Student: The target is methylated-DNA--[protein]-cysteine S-methyltransferase: MSDVPEGTPFQMAVWAELLRIPRGEVRTYTQIAAAIGRPNATRAVANACGANPDAPRVPCHRVVRSDGGLGGYSGPGGIATKRRMLREEGADID

The starting nanobody, numbered sequentially along the chain, is: QVQLVESGGGLVQAEGSLRLSCLVSGDTFALAILGWYRQAPGKQREFVARIYPGGSTRYADSVRGRFTISKDNSKKTLYLQMGSLQPEDTAVYYCRLTFTRTYWGQGTQVTVSS

This is the structural model for those sequences.
């Protein structure tokens, strides 16, 4: 039932890993890259997050930069929406 | 495989200071998101402070200006320097490590007497 959206094998690996992030938690793009066995692919992970076709069910808003900065959000409202969603989830990003 | 061991808790008078330490086993320390949480009797566990791999920090409003989070990657140790302690800071303090999974320490008791 937790279906990973169709995409390239790399995209699907990223999106599957995003689905494992619990509500109220965040991960860094570098952590996602390491988790999928591609530790040198941080930028590609960020691109896959941006290509997510099923936000927020696939929770790309739960991924941040290694300095805690939100990076980007491709959904409506951009970073402001990402910040609001994380606050509503109790992620304590601020 | 990842273990977190807190130390440094104890009994302290109001306005006093304590430094908590969290020693982390394993190789994920440098890339992990690290933090301190606390739980007072009858309350939910609450966020205290976080430090990101890049070194930037975040604090709960209730501790901002009084507490400082830091880390030493070579010692794999997370710290919380707590100053100007008040009775309201009495709680069990937990260190937290997040990498691909989230790990918690067993907690250390901090008791601030008036």
């Amino acid at each position: 039932m937790s279906d990973v959206p169709e995409g390239t094998p790399f995209q699907m690996a990223v999106w599957a890993e995003l689905l494992r992030i619990p509500r109220g938690e965040v991960r860094t793009y570098t952590q996602i890259a390491a988790a999928i066995g591609r530790p040198n692919a941080t930028r590609a992970v960020a691109n896959a997050c941006g290509a997510n076709p099923d936000a927020p069910r696939v929770p790309c808003h739960r991924v941040v930069r290694s300095d805690g900065g939100l990076g980007g959000y491709s959904g409506p409202g951009g970073i402001a929406t990402k910040r609001r969603m994380l606050r509503e989830e109790g992620a304590d990003i601020d | 495989q990842v273990q977190l061991v807190e130390s440094g808790g104890g009994l302290v008078q109001a306005e006093g200071s304590l430094r908590l330490s969290c020693l982390v086993s394993g190789d994920t320390f440098a890339l992990a998101i690290l933090g301190w949480y606390r739980q007072a009797p009858g309350k939910q566990r609450e966020f205290v402070a976080r430090i990101y791999p890049g070194g930037s920090t975040r604090y709960a409003d209730s501790v901002r200006g009084r507490f400082t989070i830091s880390k030493d990657n070579s010692k794999k140790t997370l710290y919380l320097q707590m100053g100007s302690l008040q009775p309201e800071d009495t709680a069990v303090y937990y260190c937290r490590l997040t990498f691909t999974r989230t790990y918690w320490g067993q907690g250390t008791q901090v008791t601030v007497s008036s």

Tutor: Nothing here is measured in a lab: the structures are computed, and each effect is judged by how a prediction model scores the interface.

Student: The first round is Y52->T, in the binder's CDR2. What happens?

Tutor: Y52 rests against the target's loop residues D67 and G68. With threonine, predicted affinity falls sharply, and the model cannot place the binder reliably. A short side chain probably cannot replace the broad surface that the ring lays against this loop.

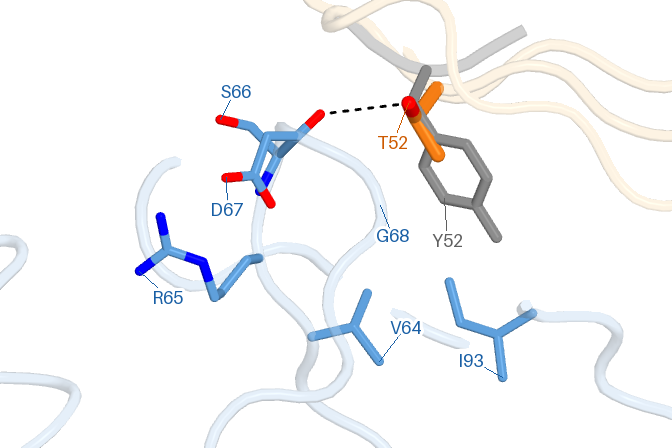
Y52->T beside target residues V64 to G68 and I93, with the old side chain in gray, the new one in orange and the target's residues in blue. Dashes in these pictures mark polar contacts in a single prediction; some don't hold up in repeat predictions, and the text doesn't count them.

Student: What about F99->S, in CDR3?

Tutor: F99 packs against the target's helix at Q31 and A34, and hydrogen bonds to the backbone of target R27. Predicted affinity decreases. Serine keeps the bond but loses the packing, which likely explains the drop. Elsewhere, binder Y37 gains a hydrogen bond to target D92, while binder R96 loses its salt bridge to target E25 and binder T100 leaves target A35.

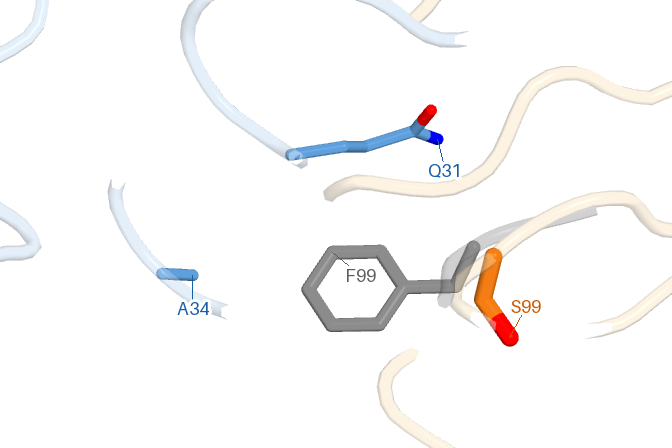
F99->S next to target residues Q31 and A34.

Student: Next door, T98 leans on the target's R27 and makes a backbone hydrogen bond to its Q31. How does T98->P fare?

Tutor: It is predicted to destabilize the complex severely, and no trustworthy pose emerges. Proline restricts the backbone and has no amide hydrogen, so it may disrupt the shape CDR3 needs here.

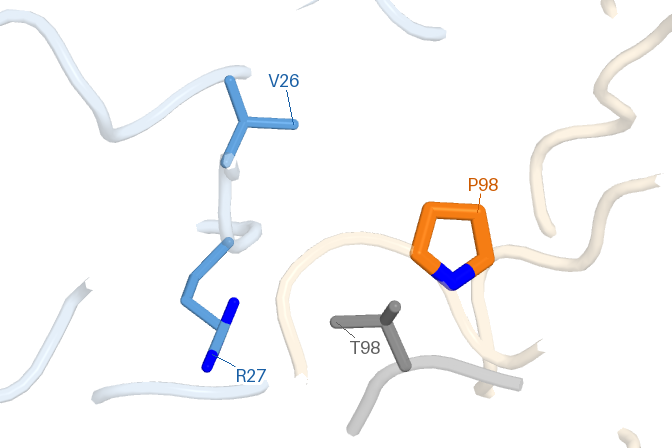
T98->P, laid onto the earlier design's pose, with target residues V26 and R27.

Student: And T98->V, at that same contact with target R27 and Q31?

Tutor: Predicted affinity rises, making this the best design so far. Valine keeps both interactions, although binder F47 no longer packs on target D92. The contacts don't explain the gain. Valine has threonine's branched shape with a methyl in place of the hydroxyl, which may better suit the nonpolar stretch of the target's R27 side chain.

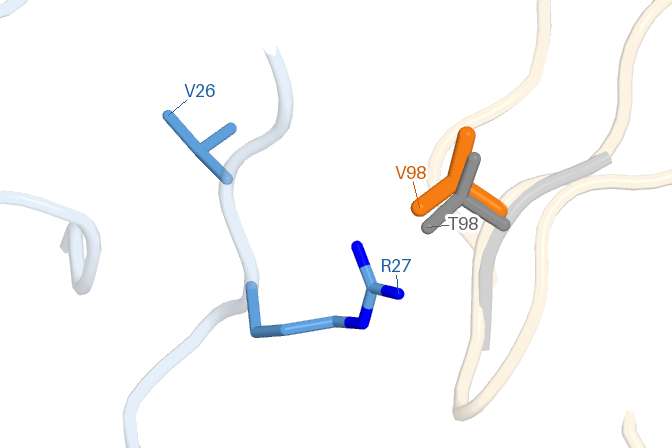
T98->V near target residues V26 and R27.

Student: With V98 carried forward, what does L31->Y do in CDR1?

Tutor: L31 touches the target's T30 and shares a backbone hydrogen bond with its Q31. Tyrosine is far inferior by the score. The bond survives but the T30 contact goes, suggesting that the long, rigid ring cannot settle against the helix as leucine does.

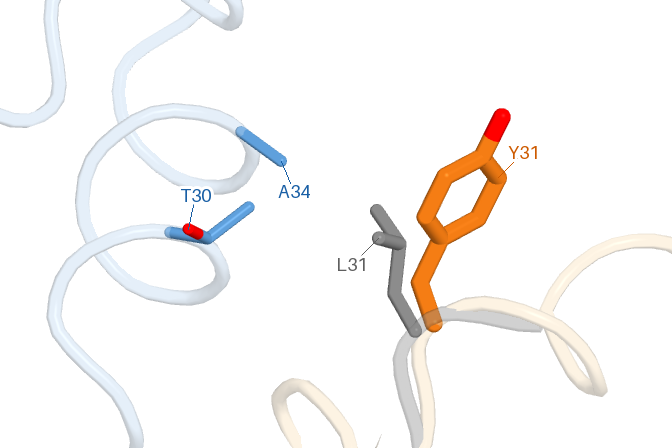
L31->Y alongside target residues T30 and A34.

Student: Back at the tyrosine lying on the target's D67 and G68, what comes of Y52->W?

Tutor: Predicted affinity increases greatly, and W52 joins V98 in the best design so far. Tryptophan holds both contacts and also reaches the target's V26 and V64. Its larger ring probably covers a hydrophobic patch that tyrosine leaves partly open.

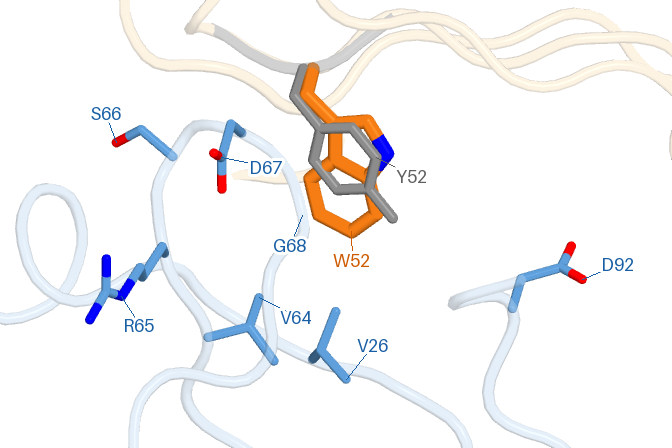
Y52->W among target residues V26, V64 to G68 and D92.

Student: S56, also in CDR2, hydrogen bonds to the backbone of target D67. Does S56->T matter?

Tutor: Predicted affinity is essentially unchanged, so serine stays. Threonine preserves the bond and adds packing on D67. Binder W52 picks up target I93, while binder P53 slips off target T28. Either small hydroxyl side chain seems adequate.

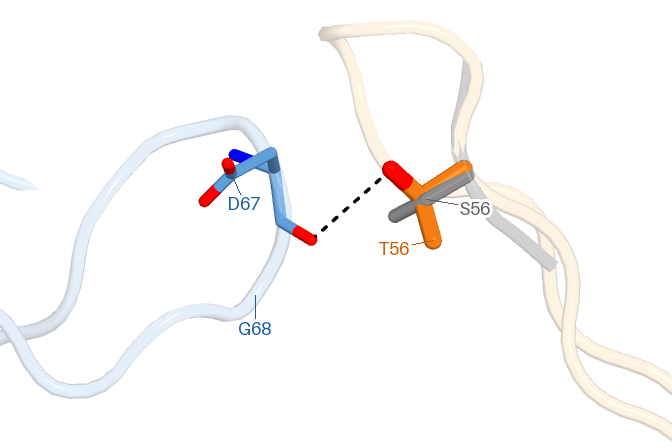
S56->T by target residues D67 and G68.

Student: W52 lies across the target's V26, V64, D67 and G68. What is the result of W52->S?

Tutor: The substitution is predicted to destabilize the complex heavily, leaving no dependable pose. Serine and threonine both fare badly here, and tryptophan outscores tyrosine, so a large aromatic surface appears to anchor the binder.

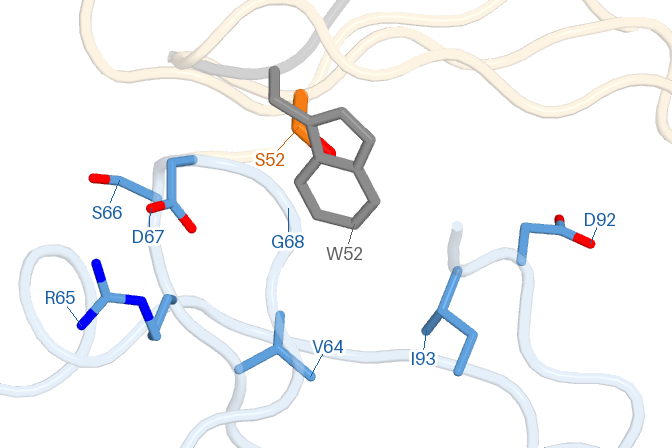
W52->S with target residues V64 to G68, D92 and I93.

Student: How about I33->V in CDR1, where isoleucine packs against the target's T28?

Tutor: Predicted affinity falls a long way. Valine only grazes target T28 and Q31, and binder P53 loses its contact with T28 as well. The side chain is just one carbon shorter, but that reach seems necessary to keep this part of the interface snug.

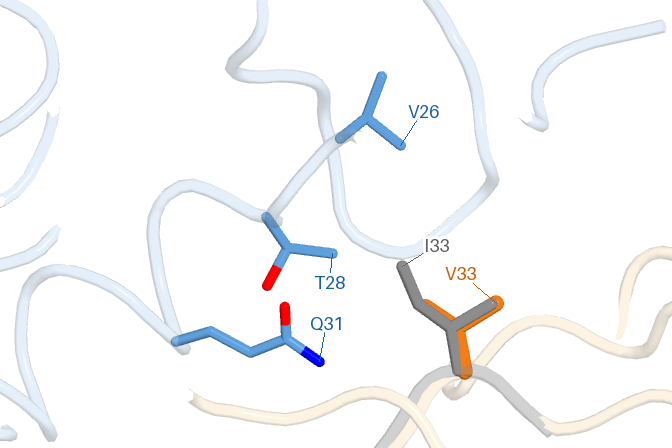
I33->V facing target residues V26, T28 and Q31.

Student: The next round is R50->H, in CDR2. What is the arginine doing?

Tutor: It packs on the target's D92, hydrogen bonds to that residue's backbone and forms a salt bridge with its side chain. Histidine is much inferior by the score. The packing and hydrogen bond remain, but the salt bridge disappears. Being shorter and mostly uncharged, histidine is probably a poor partner for this acidic stretch.

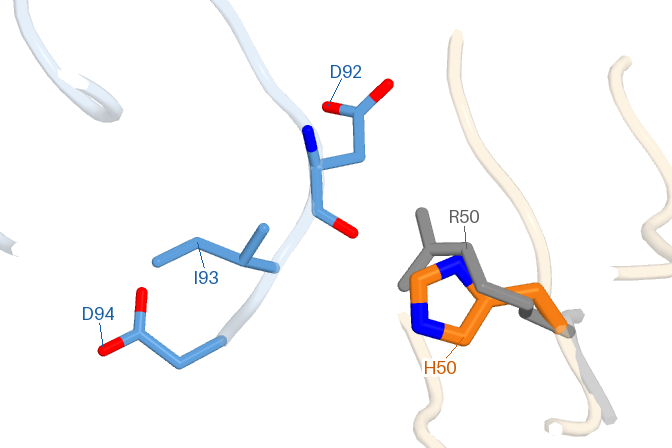
R50->H opposite target residues D92, I93 and D94.

Student: G54 in CDR2 pairs backbone to backbone with the target's S66. What does G54->D bring?

Tutor: Predicted affinity decreases. Aspartate keeps that hydrogen bond and packs on target S66 and D67, but it puts a negative charge close to D67's own. Binder S56 also trades its hydrogen bond to D67 for simple packing. Repulsion may contribute, as may adding any side chain where glycine lets the backbones meet.

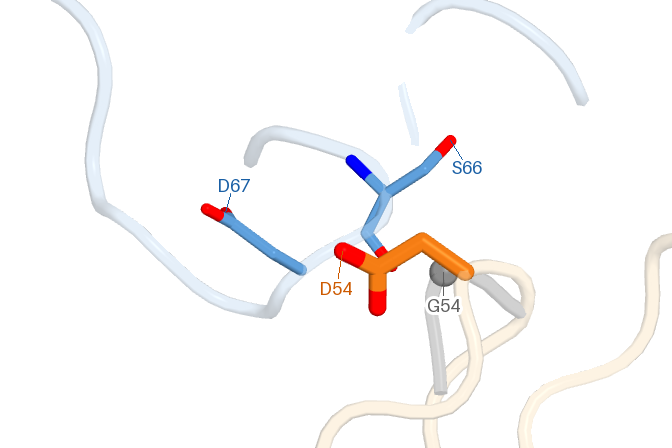
G54->D close to target residues S66 and D67.

Student: What about F99->H? In the best design so far, F99 packs on target Q31 and bonds to the backbone of target R27.

Tutor: Predicted affinity falls. Histidine retains both interactions, so the contacts offer no clear cause. As with serine, a smaller and more polar side chain may cover the target's helix less well than phenylalanine.

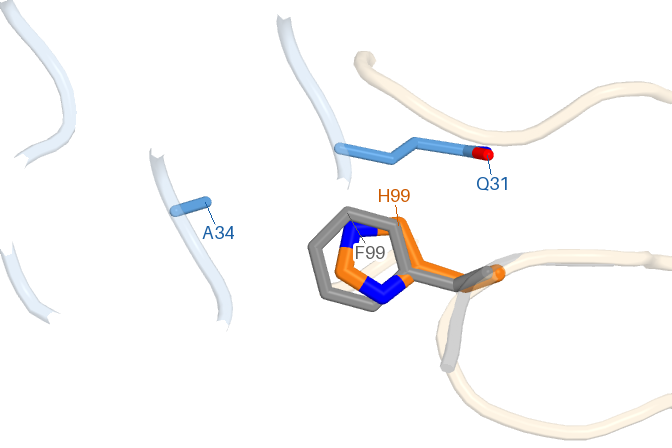
F99->H against target residues Q31 and A34.

Student: R96 in CDR3 now only brushes the target's E25. How does R96->F turn out?

Tutor: Predicted affinity decreases steeply. Phenylalanine makes no lasting contact with the target, and losing so faint a touch hardly accounts for the drop. R96 forms a salt bridge with E25 in the starting design, so its charge may still help from a distance, or it may support the shape of CDR3.

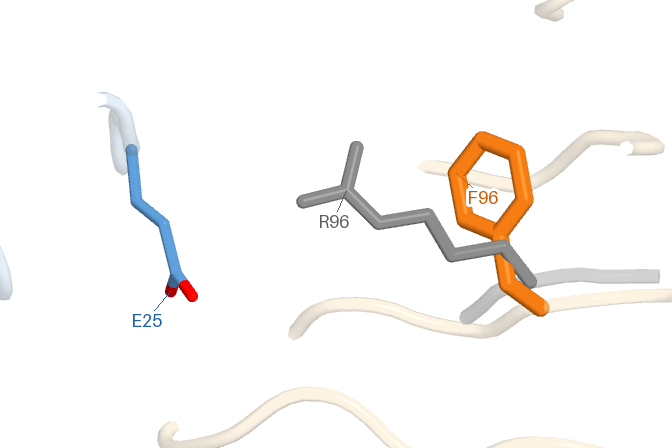
R96->F near target residue E25.

Student: Then there is P53->D in CDR2, where proline sits against the target's T28 and S66. What changes?

Tutor: This is predicted to stabilize the complex, so the best design so far now carries D53, W52 and V98. Aspartate hydrogen bonds to target T28 and S66 and packs on both, plus Q31. Those two hydroxyl-bearing residues likely welcome an acceptor, which proline's side chain cannot supply.

The neighbors adjust too: binder I33 gains target Q31, and binder W52 gains target T28. Binder L31 leaves target T30, and binder S56 packs on target D67 instead of hydrogen bonding to it.

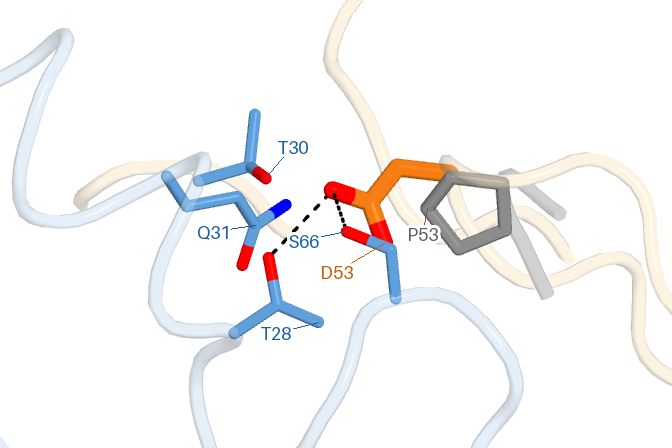
P53->D amid target residues T28, T30, Q31 and S66.

Student: R58 in CDR2 has no persistent contact with the target at this stage. What follows from R58->L?

Tutor: The two are about level by the score, and arginine is kept. Leucine packs on the target's I93 and D94, and binder R50 gains a hydrogen bond to the backbone of target A91. Extra contacts at what seems to be the rim need not improve the prediction.

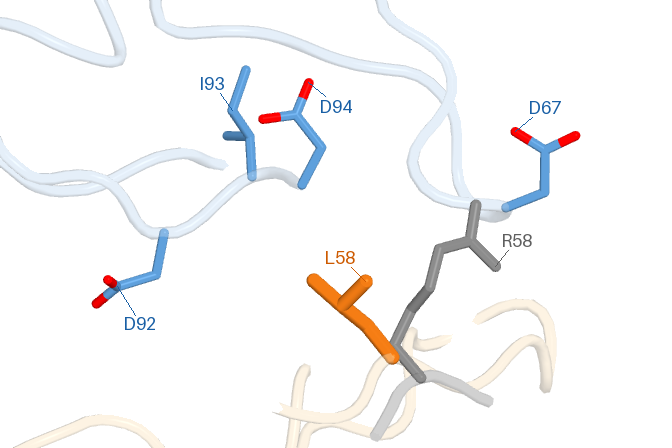
R58->L with target residues D67, D92, I93 and D94.

Student: Returning to the glycine whose backbone bonds to target S66, what does G54->Y do?

Tutor: Predicted affinity falls markedly. Tyrosine hydrogen bonds to target T30 and packs on T30 and S66, but the backbone pairing is lost. New contacts from binder W52 to target S66 and from binder R58 to target D67 don't compensate. Since aspartate also scores below glycine, this turn probably works best without a side chain.

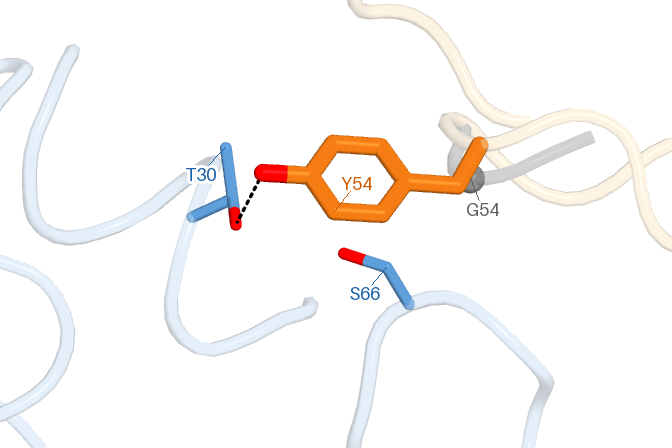
G54->Y beside target residues T30 and S66.

Student: And F99->P? Here F99 lies on the target's Q31 and A34 and bonds to the backbone of its R27.

Tutor: The complex is predicted to be strongly destabilized. Proline has a backbone hydrogen bond with Q31, but the packing and the R27 bond both vanish. Serine and histidine keep that bond and cost less, which suggests that both the backbone geometry and the phenyl ring matter.

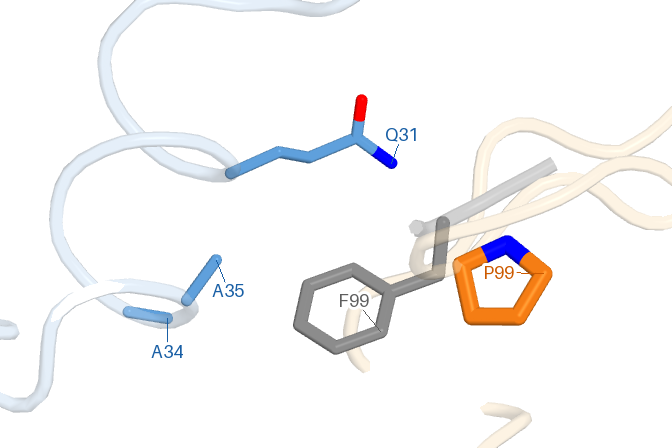
F99->P by target residues Q31, A34 and A35.

Student: A32 in CDR1 just skims the target's Q31. What is the effect of A32->Y?

Tutor: Predicted affinity holds about steady, and alanine remains. Tyrosine makes equally little contact with Q31, so its added bulk probably points away from the interface.

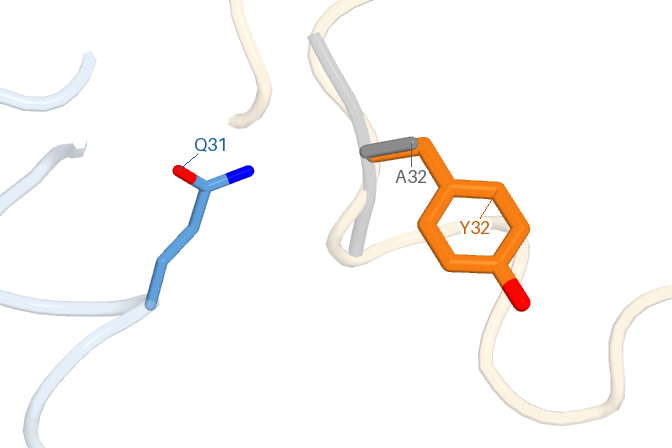
A32->Y near target residue Q31.

Student: Which design comes out best overall?

Tutor: The one with Y52->W/P53->D/T98->V. It is far superior to the start by the score, and its interface is predicted with confidence.

Its sequence is: QVQLVESGGGLVQAEGSLRLSCLVSGDTFALAILGWYRQAPGKQREFVARIWDGGSTRYADSVRGRFTISKDNSKKTLYLQMGSLQPEDTAVYYCRLVFTRTYWGQGTQVTVSS

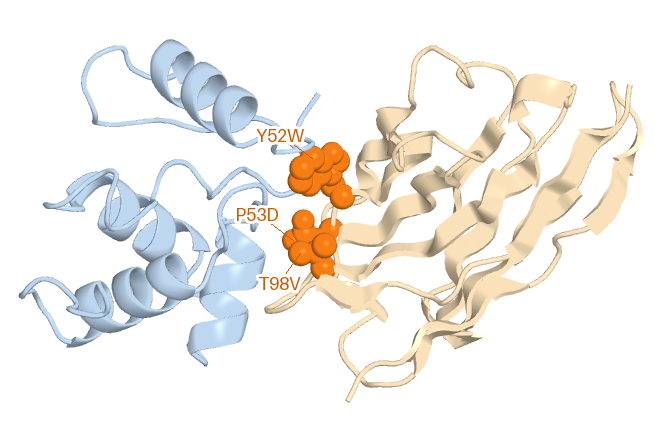
The whole final complex, with the target in pale blue, the binder in pale orange and the side chains that differ from the start as orange spheres.

Student: So what does this target want from a binder?

Tutor: The predictions favor a large aromatic at binder position 52, with tryptophan the best tried, spanning the target's V26, T28, V64, D67 and G68. Beside it, they favor aspartate at 53 to hydrogen bond with target T28 and S66, and glycine at 54 to pair with the backbone of S66.

Around the target's R27 to A34, they favor nonpolar side chains of the right size: leucine at 31, isoleucine at 33, valine at 98 and phenylalanine at 99. Arginine is preferred at 50, facing the target's acidic D92 and D94, and at 96, although its role there is less clear. Binder positions 32, 56 and 58 tolerate the substitutions tried, with no predicted gain.

The changes to avoid, by these predictions, are small residues at 52, shortening 33, tyrosine at 31, negative charge or bulk at 54, polar replacements at 99, proline at 98 or 99, and giving up arginine at 50 or 96.